Client: The target is a DUF7693 domain-containing protein from Pseudomonas: MSEQMPLSAREVYQVLKDVAQGVRQLVVLSVCKTDLLTIRAEIDGWQLTLRNEEGSPLCCEYCMAPDGREGSLQHWHRCGTDPAAFLSGWEHSQLERALKNL

The starting nanobody is: QVQLVESGGGLVQAGGSLRLSCAASGFTISSYNMAWFRRAPGKEREFVAAILSRSGSTYYADSVKGRFTISRDHAKNTVSLQMNSLRPEDTAVYYCAASRKVIILPHNENSFDYWGQGTRVTVSA

Co-folded model of the target and the binder:
């Protein structure tokens, strides 16, 4: 699995956008109690670690695509922005509300 | 109007196999996430398996992974649970459940809006 480019924030954004718009489904695999609002999720074979803290925007800390390419918040910040930053205010609200009601 | 009717339960010896079926009416299963839950005597209902409406992706409780397979038949509008290598601890009433939710926590009963009446599975030692 040698990759020239790691997984981009824009690719992950489009997967999250599709969930917010009801085009794709998100399965919550676990909600981490030790850090309270860290959520492990899967979207069509994409594996994500999300953070949904009260008072902060939804954040995607980590993602692995079905093809094995990976991305993390640290990497994306060096490349300009994180996936959630591309979401509209409405898309943020849809995801945050649904994840908060778990 | 929406109905889920389970069938296929019965008595089976440990190591045996059983196939449960859930017939849906009042909606098409392609539009719904479908799941199986079970309740052993004196215990709370627990998640067994789910299949997502759009992707067809499947999810299993750790206790049944590799032994149980959830599937659906769009032509018959049914969802099935193939149960292999059955153990006495699999003894329970099995329930079919359905949800249209986009974001799902499968082990949580509250993720599902429609439920069948259940079918009993007894696995003898």
């Amino acid at each position: 699995m040698s990759e020239q480019m790691p997984l981009s924030a824009r690719e992950v954004y489009q997967v999250l956008k599709d969930v917010a718009q009801g085009v794709r489904q998100l399965v919550v695999l676990s909600v981490c109690k030790t850090d309270l609002l860290t959520i492990r999720a899967e979207i069509d074979g994409w594996q994500l670690t999300l953070r949904n803290e009260e008072g902060s925007p939804l954040c995607c800390e980590y993602c692995m695509a079905p093809d094995g390419r990976e991305g993390s918040l640290q990497h994306w910040h060096r490349c300009g922005t994180d996936p959630a930053a591309f979401l509209s205010g409405w898309e943020h609200s849809q995801l945050e509300r649904a994840l908060k009601n778990l | 109007q929406v109905q889920l009717v389970e069938s296929g339960g019965g008595l089976v010896q440990a190591g045996g196999s059983l196939r449960l079926s859930c017939a849906a009416s009042g909606f098409t299963i392609s539009s719904y996430n479908m799941a199986w839950f079970r309740r052993a005597p004196g215990k709370e209902r627990e998640f067994v398996a789910a299949i997502l409406s759009r992707s067809g992706s499947t999810y299993y409780a750790d206790s049944v992974k590799g032994r149980f397979t959830i599937s659906r038949d769009h032509a018959k509008n049914t969802v099935s649970l193939q149960m292999n290598s059955l153990r006495p601890e699999d003894t329970a009433v099995y329930y079919c459940a359905a949800s249209r939710k986009v974001i799902i926590l499968p082990h949580n009963e509250n993720s599902f809006d429609y439920w069948g009446q259940g079918t009993r599975v007894t696995v003898s030692a």

Consultant: Every structure and binding effect we discuss is a computed prediction, not a measurement.

Client: True or false: alanine in place of the binder's Val102, numbering sequentially along each chain, would cost it some binding.

Consultant: True, binding is predicted to drop. In the CDR3 loop, Val102 forms a backbone hydrogen bond with the target's Leu26 while its side chain rests on the target's Val19 and Gly22. Alanine keeps the bond but loses the packing, probably because it is too short. The starting design remains the parent, the best so far and the basis for the next candidate.

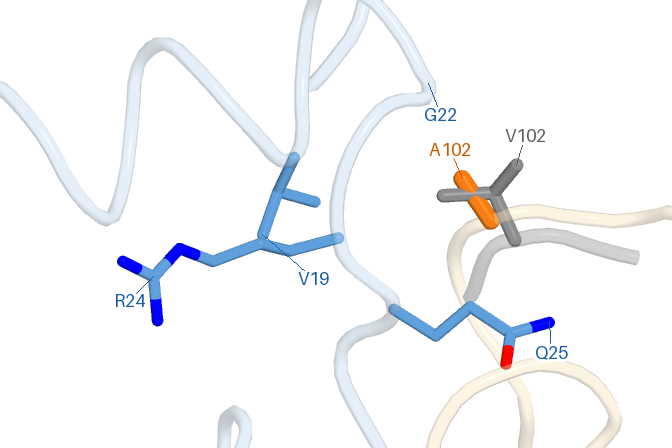
Alanine in place of Val102 is shown near target Val19, Gly22 and Gln25, with the old side chain gray, the new one orange and target residues blue. Here and below, any dashes link polar atoms that lie close in one sampled model; only those that persist from model to model count as bonds in the text.

Client: Does histidine in place of Ser53 strengthen or weaken the complex?

Consultant: It weakens the modelled complex. Ser53, in CDR2, hydrogen-bonds to the target's Gln25, whereas histidine only grazes that residue. The ring can form hydrogen bonds too, but apparently cannot take up the position of the small hydroxyl.

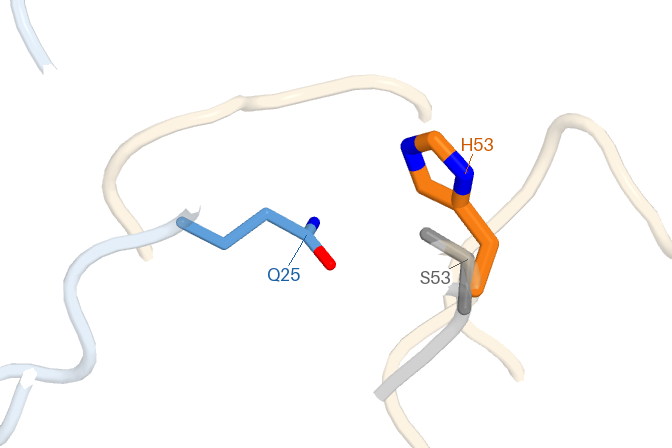
Histidine in place of Ser53 is shown with target Gln25.

Client: Could tyrosine in place of Ile103 weaken the interaction?

Consultant: Yes, and the predicted loss is large. Ile103 in CDR3 nestles against the target's Val19, Leu26 and Ala98, a nonpolar patch. The tyrosine candidate has no reliably modelled arrangement, so its contacts are unknown. A big ring with a polar tip may simply fit badly there.

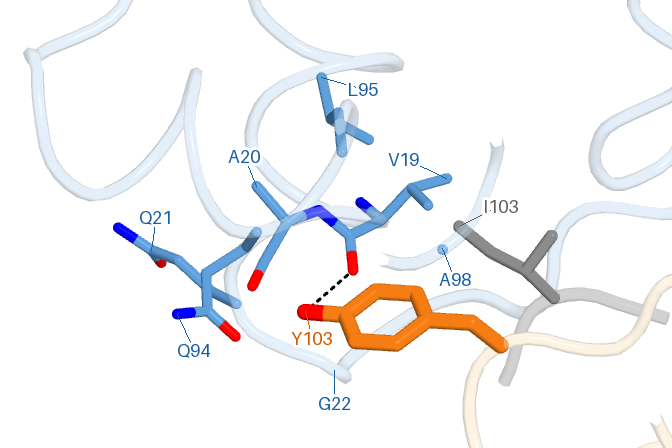
Tyrosine in place of Ile103 is shown with target Val19, Gly22, Leu95 and Ala98.

Client: True or false: asparagine in place of Ser53 would cost some binding.

Consultant: True, a loss is expected. Asparagine hydrogen-bonds to the target's Gln25 as serine does, but the backbone of the binder's neighbouring Arg54 loses its own bond to that glutamine. The larger side chain may nudge the loop out of position, so serine stays.

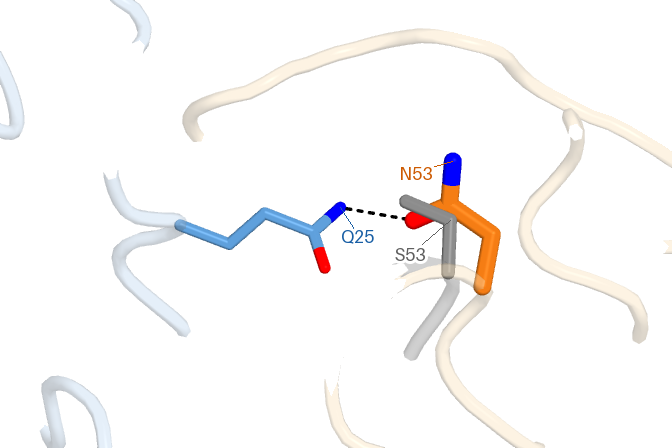
Asparagine in place of Ser53 is shown with target Gln25.

Client: Does arginine in place of Ser57 strengthen or weaken the complex?

Consultant: It is predicted to strengthen it. Serine at this CDR2 position makes no lasting contact, while arginine reaches over to lie against the target's Asp44. A long, positive side chain plausibly suits that acidic neighbour. This candidate becomes the parent.

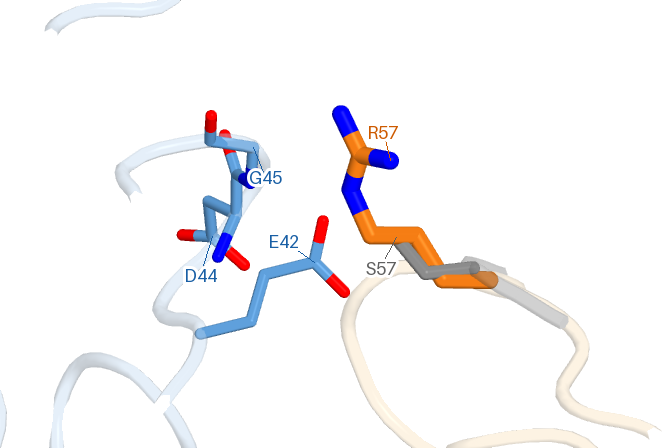
Arginine in place of Ser57 is shown with target Glu42, Asp44 and Gly45.

Client: Could leucine in place of Val102 weaken the interaction?

Consultant: Yes, weaker binding is predicted. Leucine keeps the backbone bond to the target's Leu26 and the contact with its Gly22, but leans on the target's Gln25 instead of Val19. Trading a nonpolar partner for a polar one may be the cost.

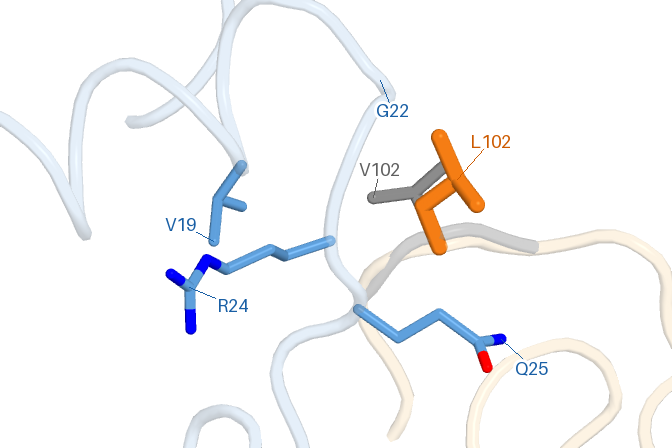
Leucine in place of Val102 is shown with target Val19, Gly22 and Gln25.

Client: True or false: isoleucine in place of Arg54 would cost some binding.

Consultant: False; it gains predicted binding. Arg54 in CDR2 hydrogen-bonds to the backbone of the target's Gly22. Isoleucine gives that up, keeps the packing and backbone bond with the target's Gln25, and adds contact with its Val23. The binder's Ile103 also reaches target Leu99. Nonpolar packing seems worth more here than an arginine hydrogen bond, and this candidate is the new parent.

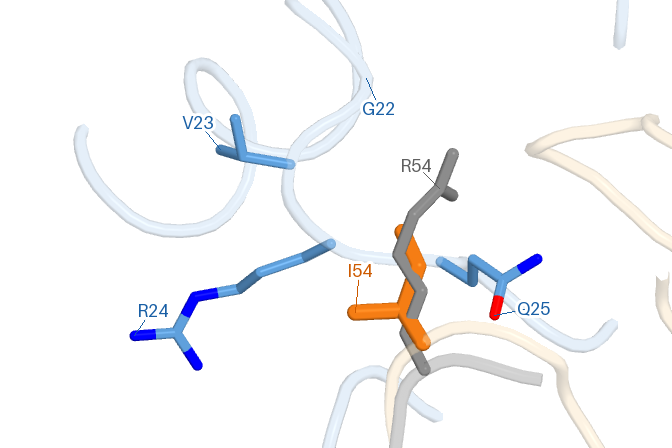
Isoleucine in place of Arg54 is shown with target Gly22, Val23 and Gln25.

Client: Does methionine in place of Pro106 strengthen or weaken the complex?

Consultant: Neither, by prediction. Either residue at this CDR3 position sits against the target's Val27. Elsewhere, the binder's Ile104 picks up that valine while its Ile103 lets go of target Leu99. With no clear gain, the parent keeps proline.

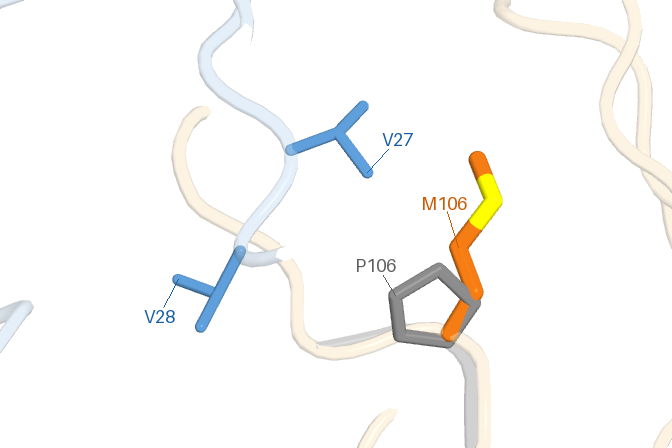
Methionine in place of Pro106 is shown with target Val27 and Val28.

Client: Could phenylalanine in place of Ile103 weaken the interaction?

Consultant: Yes, it is expected to weaken it greatly. Phenylalanine touches the same target residues as isoleucine does in this parent: Val19, Leu26, Leu95, Ala98 and Leu99. However, the binder's Val102 comes away from target Gly22. That alone hardly explains so large a drop, though the rigid ring may crowd the patch and displace the loop.

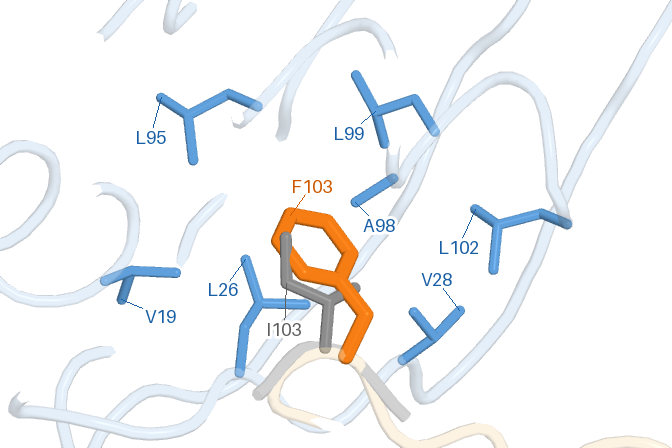
Phenylalanine in place of Ile103 is shown with target Val19, Leu26, Leu95, Ala98 and Leu99.

Client: True or false: alanine in place of Ile54 would cost some binding.

Consultant: True, and the computed loss is large. Alanine only skims the target's Val23 and Gln25, where isoleucine packs, and the backbone bond to Gln25 disappears. The binder's Ile103 also loses target Leu95. Since arginine and isoleucine both support that bond, a substantial side chain probably helps seat CDR2.

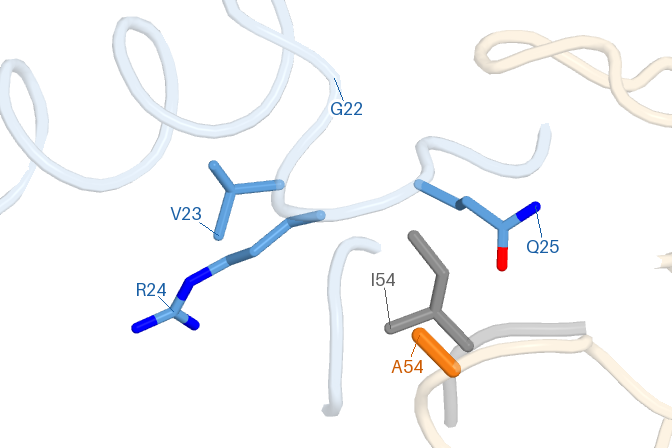
Alanine in place of Ile54 is shown with target Gly22, Val23 and Gln25.

Client: With Ile54 now in the parent, does leucine in place of Val102 strengthen or weaken the complex?

Consultant: It weakens the predicted complex here too. Leucine holds on to the target's Gly22 and the backbone of its Leu26, but again misses its Val19, and the binder's Ile103 loses target Leu95. Alanine and leucine both forfeit Val19, which suggests that valine's compact, branched shape matters.

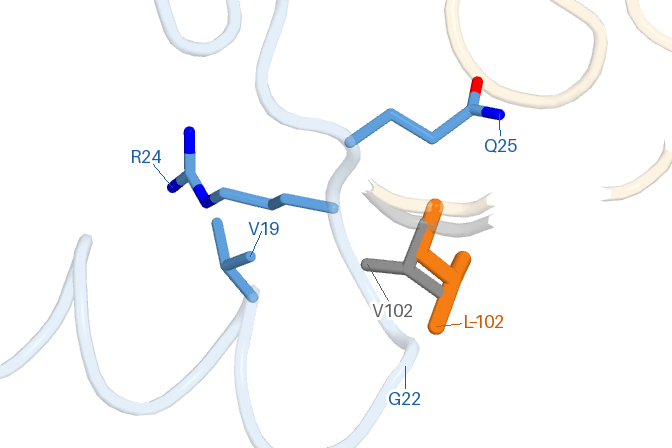
Leucine in place of Val102 is shown with target Val19, Gly22, Arg24 and Gln25.

Client: Could tyrosine in place of Leu105 weaken the interaction?

Consultant: Unlikely; it is predicted to strengthen it. Leu105 in CDR3 lies on the target's Val28 and Leu102, and tyrosine covers these while extending to its Val31. Meanwhile the binder's Tyr59 gains contact with target Leu29, and its Ile103 loses target Leu99. The broad ring probably covers more of the nonpolar surface along the target's strand. The mutation joins Ile54 and Arg57 in the parent.

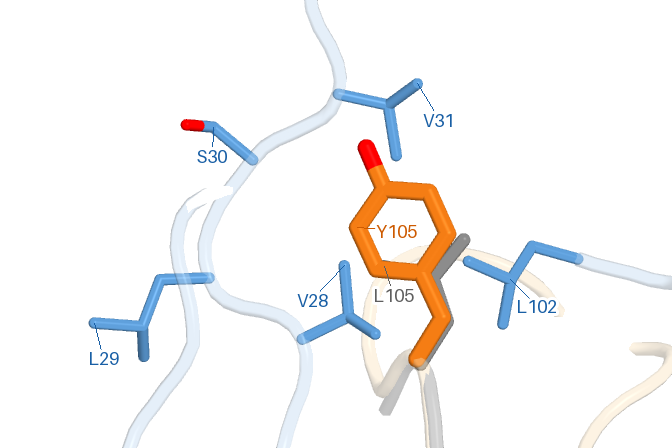
Tyrosine in place of Leu105 is shown with target Val28, Val31 and Leu102.

Client: True or false: serine back in place of Arg57 would cost some binding.

Consultant: False; predicted binding is retained. Arginine lies against the target's Asp44 and hydrogen-bonds to its backbone, while serine has no stable partner. The contacts don't explain why arginine helps the earlier parent yet is dispensable in this one; perhaps the later mutations make it less important. The parent keeps Arg57.

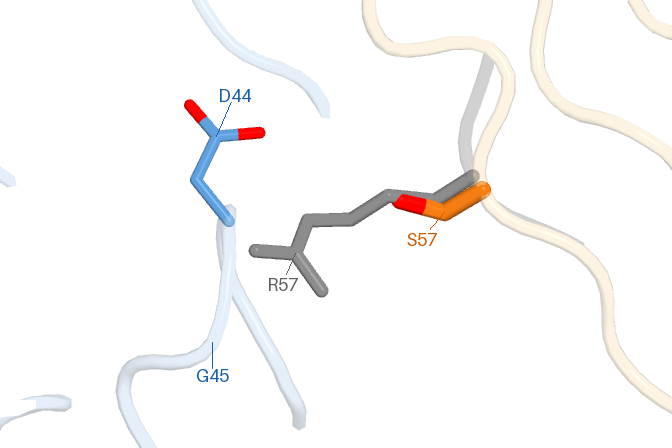
Serine in place of Arg57 is shown with target Asp44 and Gly45.

Client: Does glutamate in place of Ser111 strengthen or weaken the complex?

Consultant: It does neither in the model. This CDR3 position makes no persistent contact with either side chain, so the new charge presumably has nothing on the target to engage. The binder's Ile104 gains contact with target Val27, without evident benefit, and serine stays.

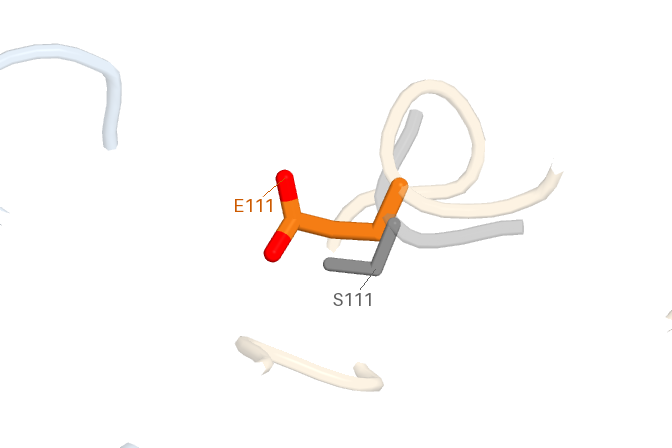
Glutamate in place of Ser111 is shown, with no target residue near enough to draw.

Client: Could methionine in place of Ile103 weaken the interaction?

Consultant: Yes, that is the prediction. Methionine keeps isoleucine's contacts with the target's Val19, Leu26, Leu95 and Ala98, and even adds its Leu99, so the contacts alone don't account for the loss. A flexible chain may pay more to settle into one shape than the branched isoleucine does.

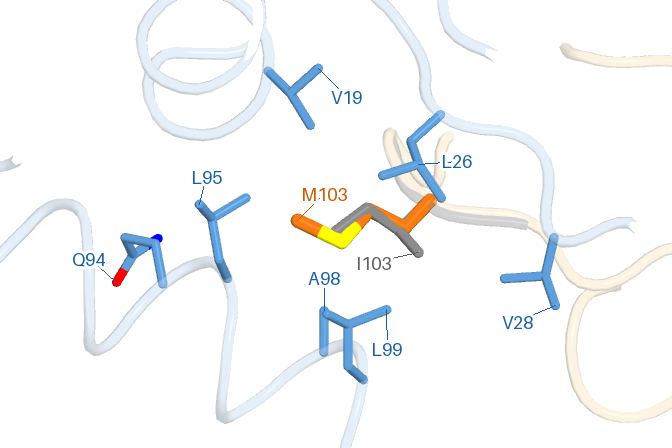
Methionine in place of Ile103 is shown with target Val19, Leu26, Leu95, Ala98 and Leu99.

Client: True or false: phenylalanine in place of Pro106 would cost some binding.

Consultant: False; binding is expected to hold. Phenylalanine rests on the target's Val27 as proline does, although the binder's Tyr59 slips off target Leu29. Together with the methionine result, this suggests room for quite different nonpolar side chains. The parent is unchanged.

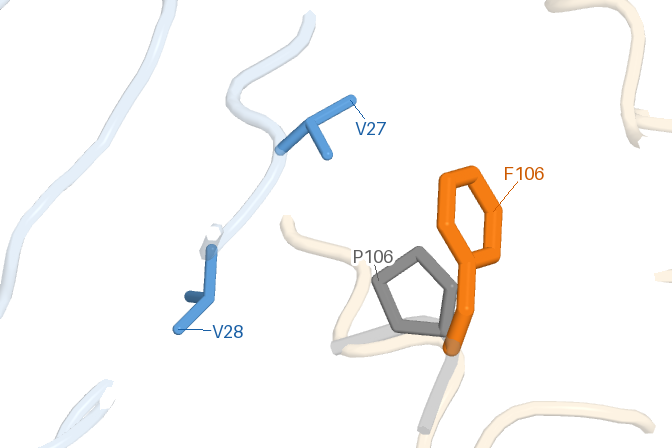
Phenylalanine in place of Pro106 is shown with target Val27 and Val28.

Client: Does threonine in place of Ile103 strengthen or weaken the complex?

Consultant: It weakens the computed complex. Threonine still meets the target's Leu26 and Ala98, but no longer its Val19 or Leu95. It branches like isoleucine, yet is shorter and carries a hydroxyl, so it probably underfills the patch and brings a polar group into oily surroundings.

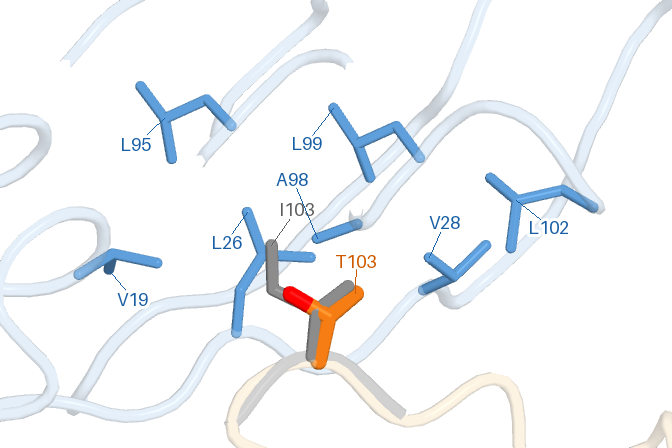
Threonine in place of Ile103 is shown with target Val19, Leu26, Leu95 and Ala98.

Client: Could leucine in place of Ile104 weaken the interaction?

Consultant: Unlikely; predicted binding stays similar. This CDR3 residue pairs its backbone with those of the target's Leu26 and Val28, much as neighbouring strands do in a sheet. Leucine preserves those hydrogen bonds, which is probably why the swap matters little. Isoleucine stays.

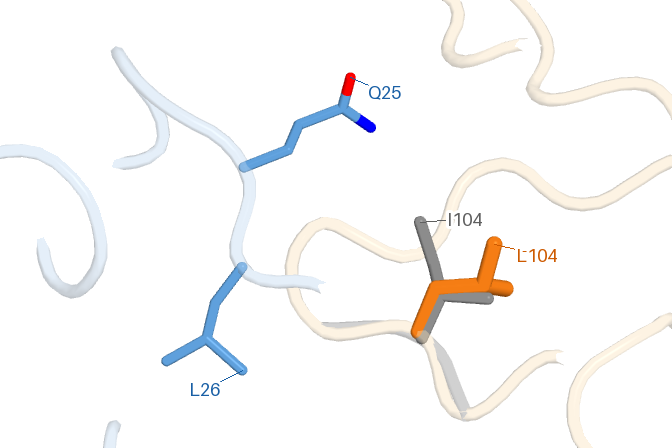
Leucine in place of Ile104 is shown with target Gln25 and Leu26.

Client: True or false: proline in place of Tyr105 would cost some binding.

Consultant: True, the prediction is a loss. Proline still touches the target's Val28 and Leu102 but falls short of its Val31, and a new contact between the binder's Ile104 and target Gln25 does not compensate. Reduced coverage is a likely cause, and proline may also constrain the backbone beside the paired segment.

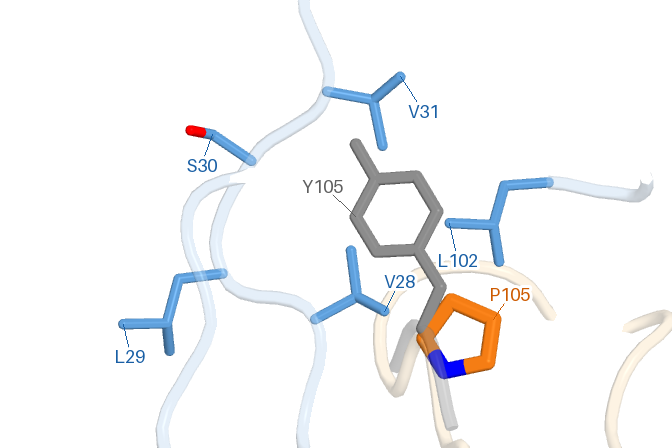
Proline in place of Tyr105 is shown with target Val28, Val31 and Leu102.

Client: Which candidate comes out best overall?

Consultant: The one with isoleucine in place of Arg54, arginine in place of Ser57 and tyrosine in place of Leu105. It is predicted to bind far better than the starting design, and its interface is modelled with confidence.

Its sequence is: QVQLVESGGGLVQAGGSLRLSCAASGFTISSYNMAWFRRAPGKEREFVAAILSISGRTYYADSVKGRFTISRDHAKNTVSLQMNSLRPEDTAVYYCAASRKVIIYPHNENSFDYWGQGTRVTVSA

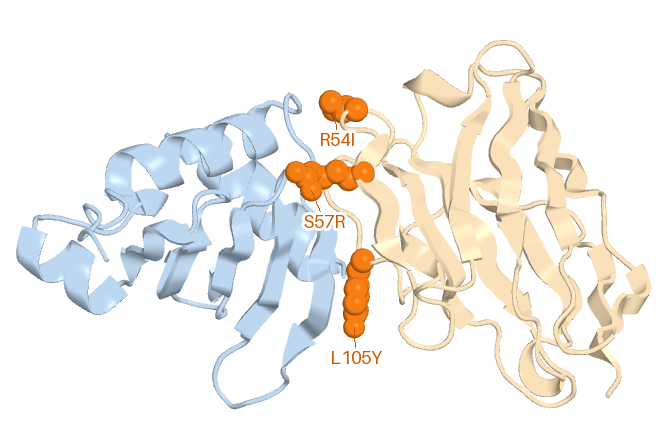
The whole final complex is shown with the target pale blue, the binder pale orange and the side chains that differ from the start as orange spheres.

Client: So what does this target want from a binder?

Consultant: The predictions favor a CDR3 whose backbone pairs with the target's Leu26 and Val28, with closely fitted nonpolar side chains alongside. Binder position 102 does best with valine, which reaches the target's Val19. Position 103 does best with isoleucine, set against the target's Val19, Leu26, Leu95 and Ala98. At position 105 they favor tyrosine, broad enough to reach the target's Val31.

They also favor hydrogen bonds around the target's Gln25, supplied by the binder's Asn33 and Ser53 and the backbones of its Ile54 and Lys101. That goes with a small hydroxyl at position 53 and a sizeable nonpolar side chain at 54. The binder's Leu52 and Tyr59 cover the target's Val27, and Tyr59 bonds to its Glu42, though no candidate tests those positions. Arginine at binder position 57 helps in one setting and is optional in another, while positions 104, 106 and 111 tolerate the mutations tried.

What the predictions advise against in the binder is, above all, an aromatic ring at 103 or trimming 54 to alanine. They also disfavor methionine or threonine at 103, alanine or leucine at 102, histidine or asparagine at 53, and proline at 105.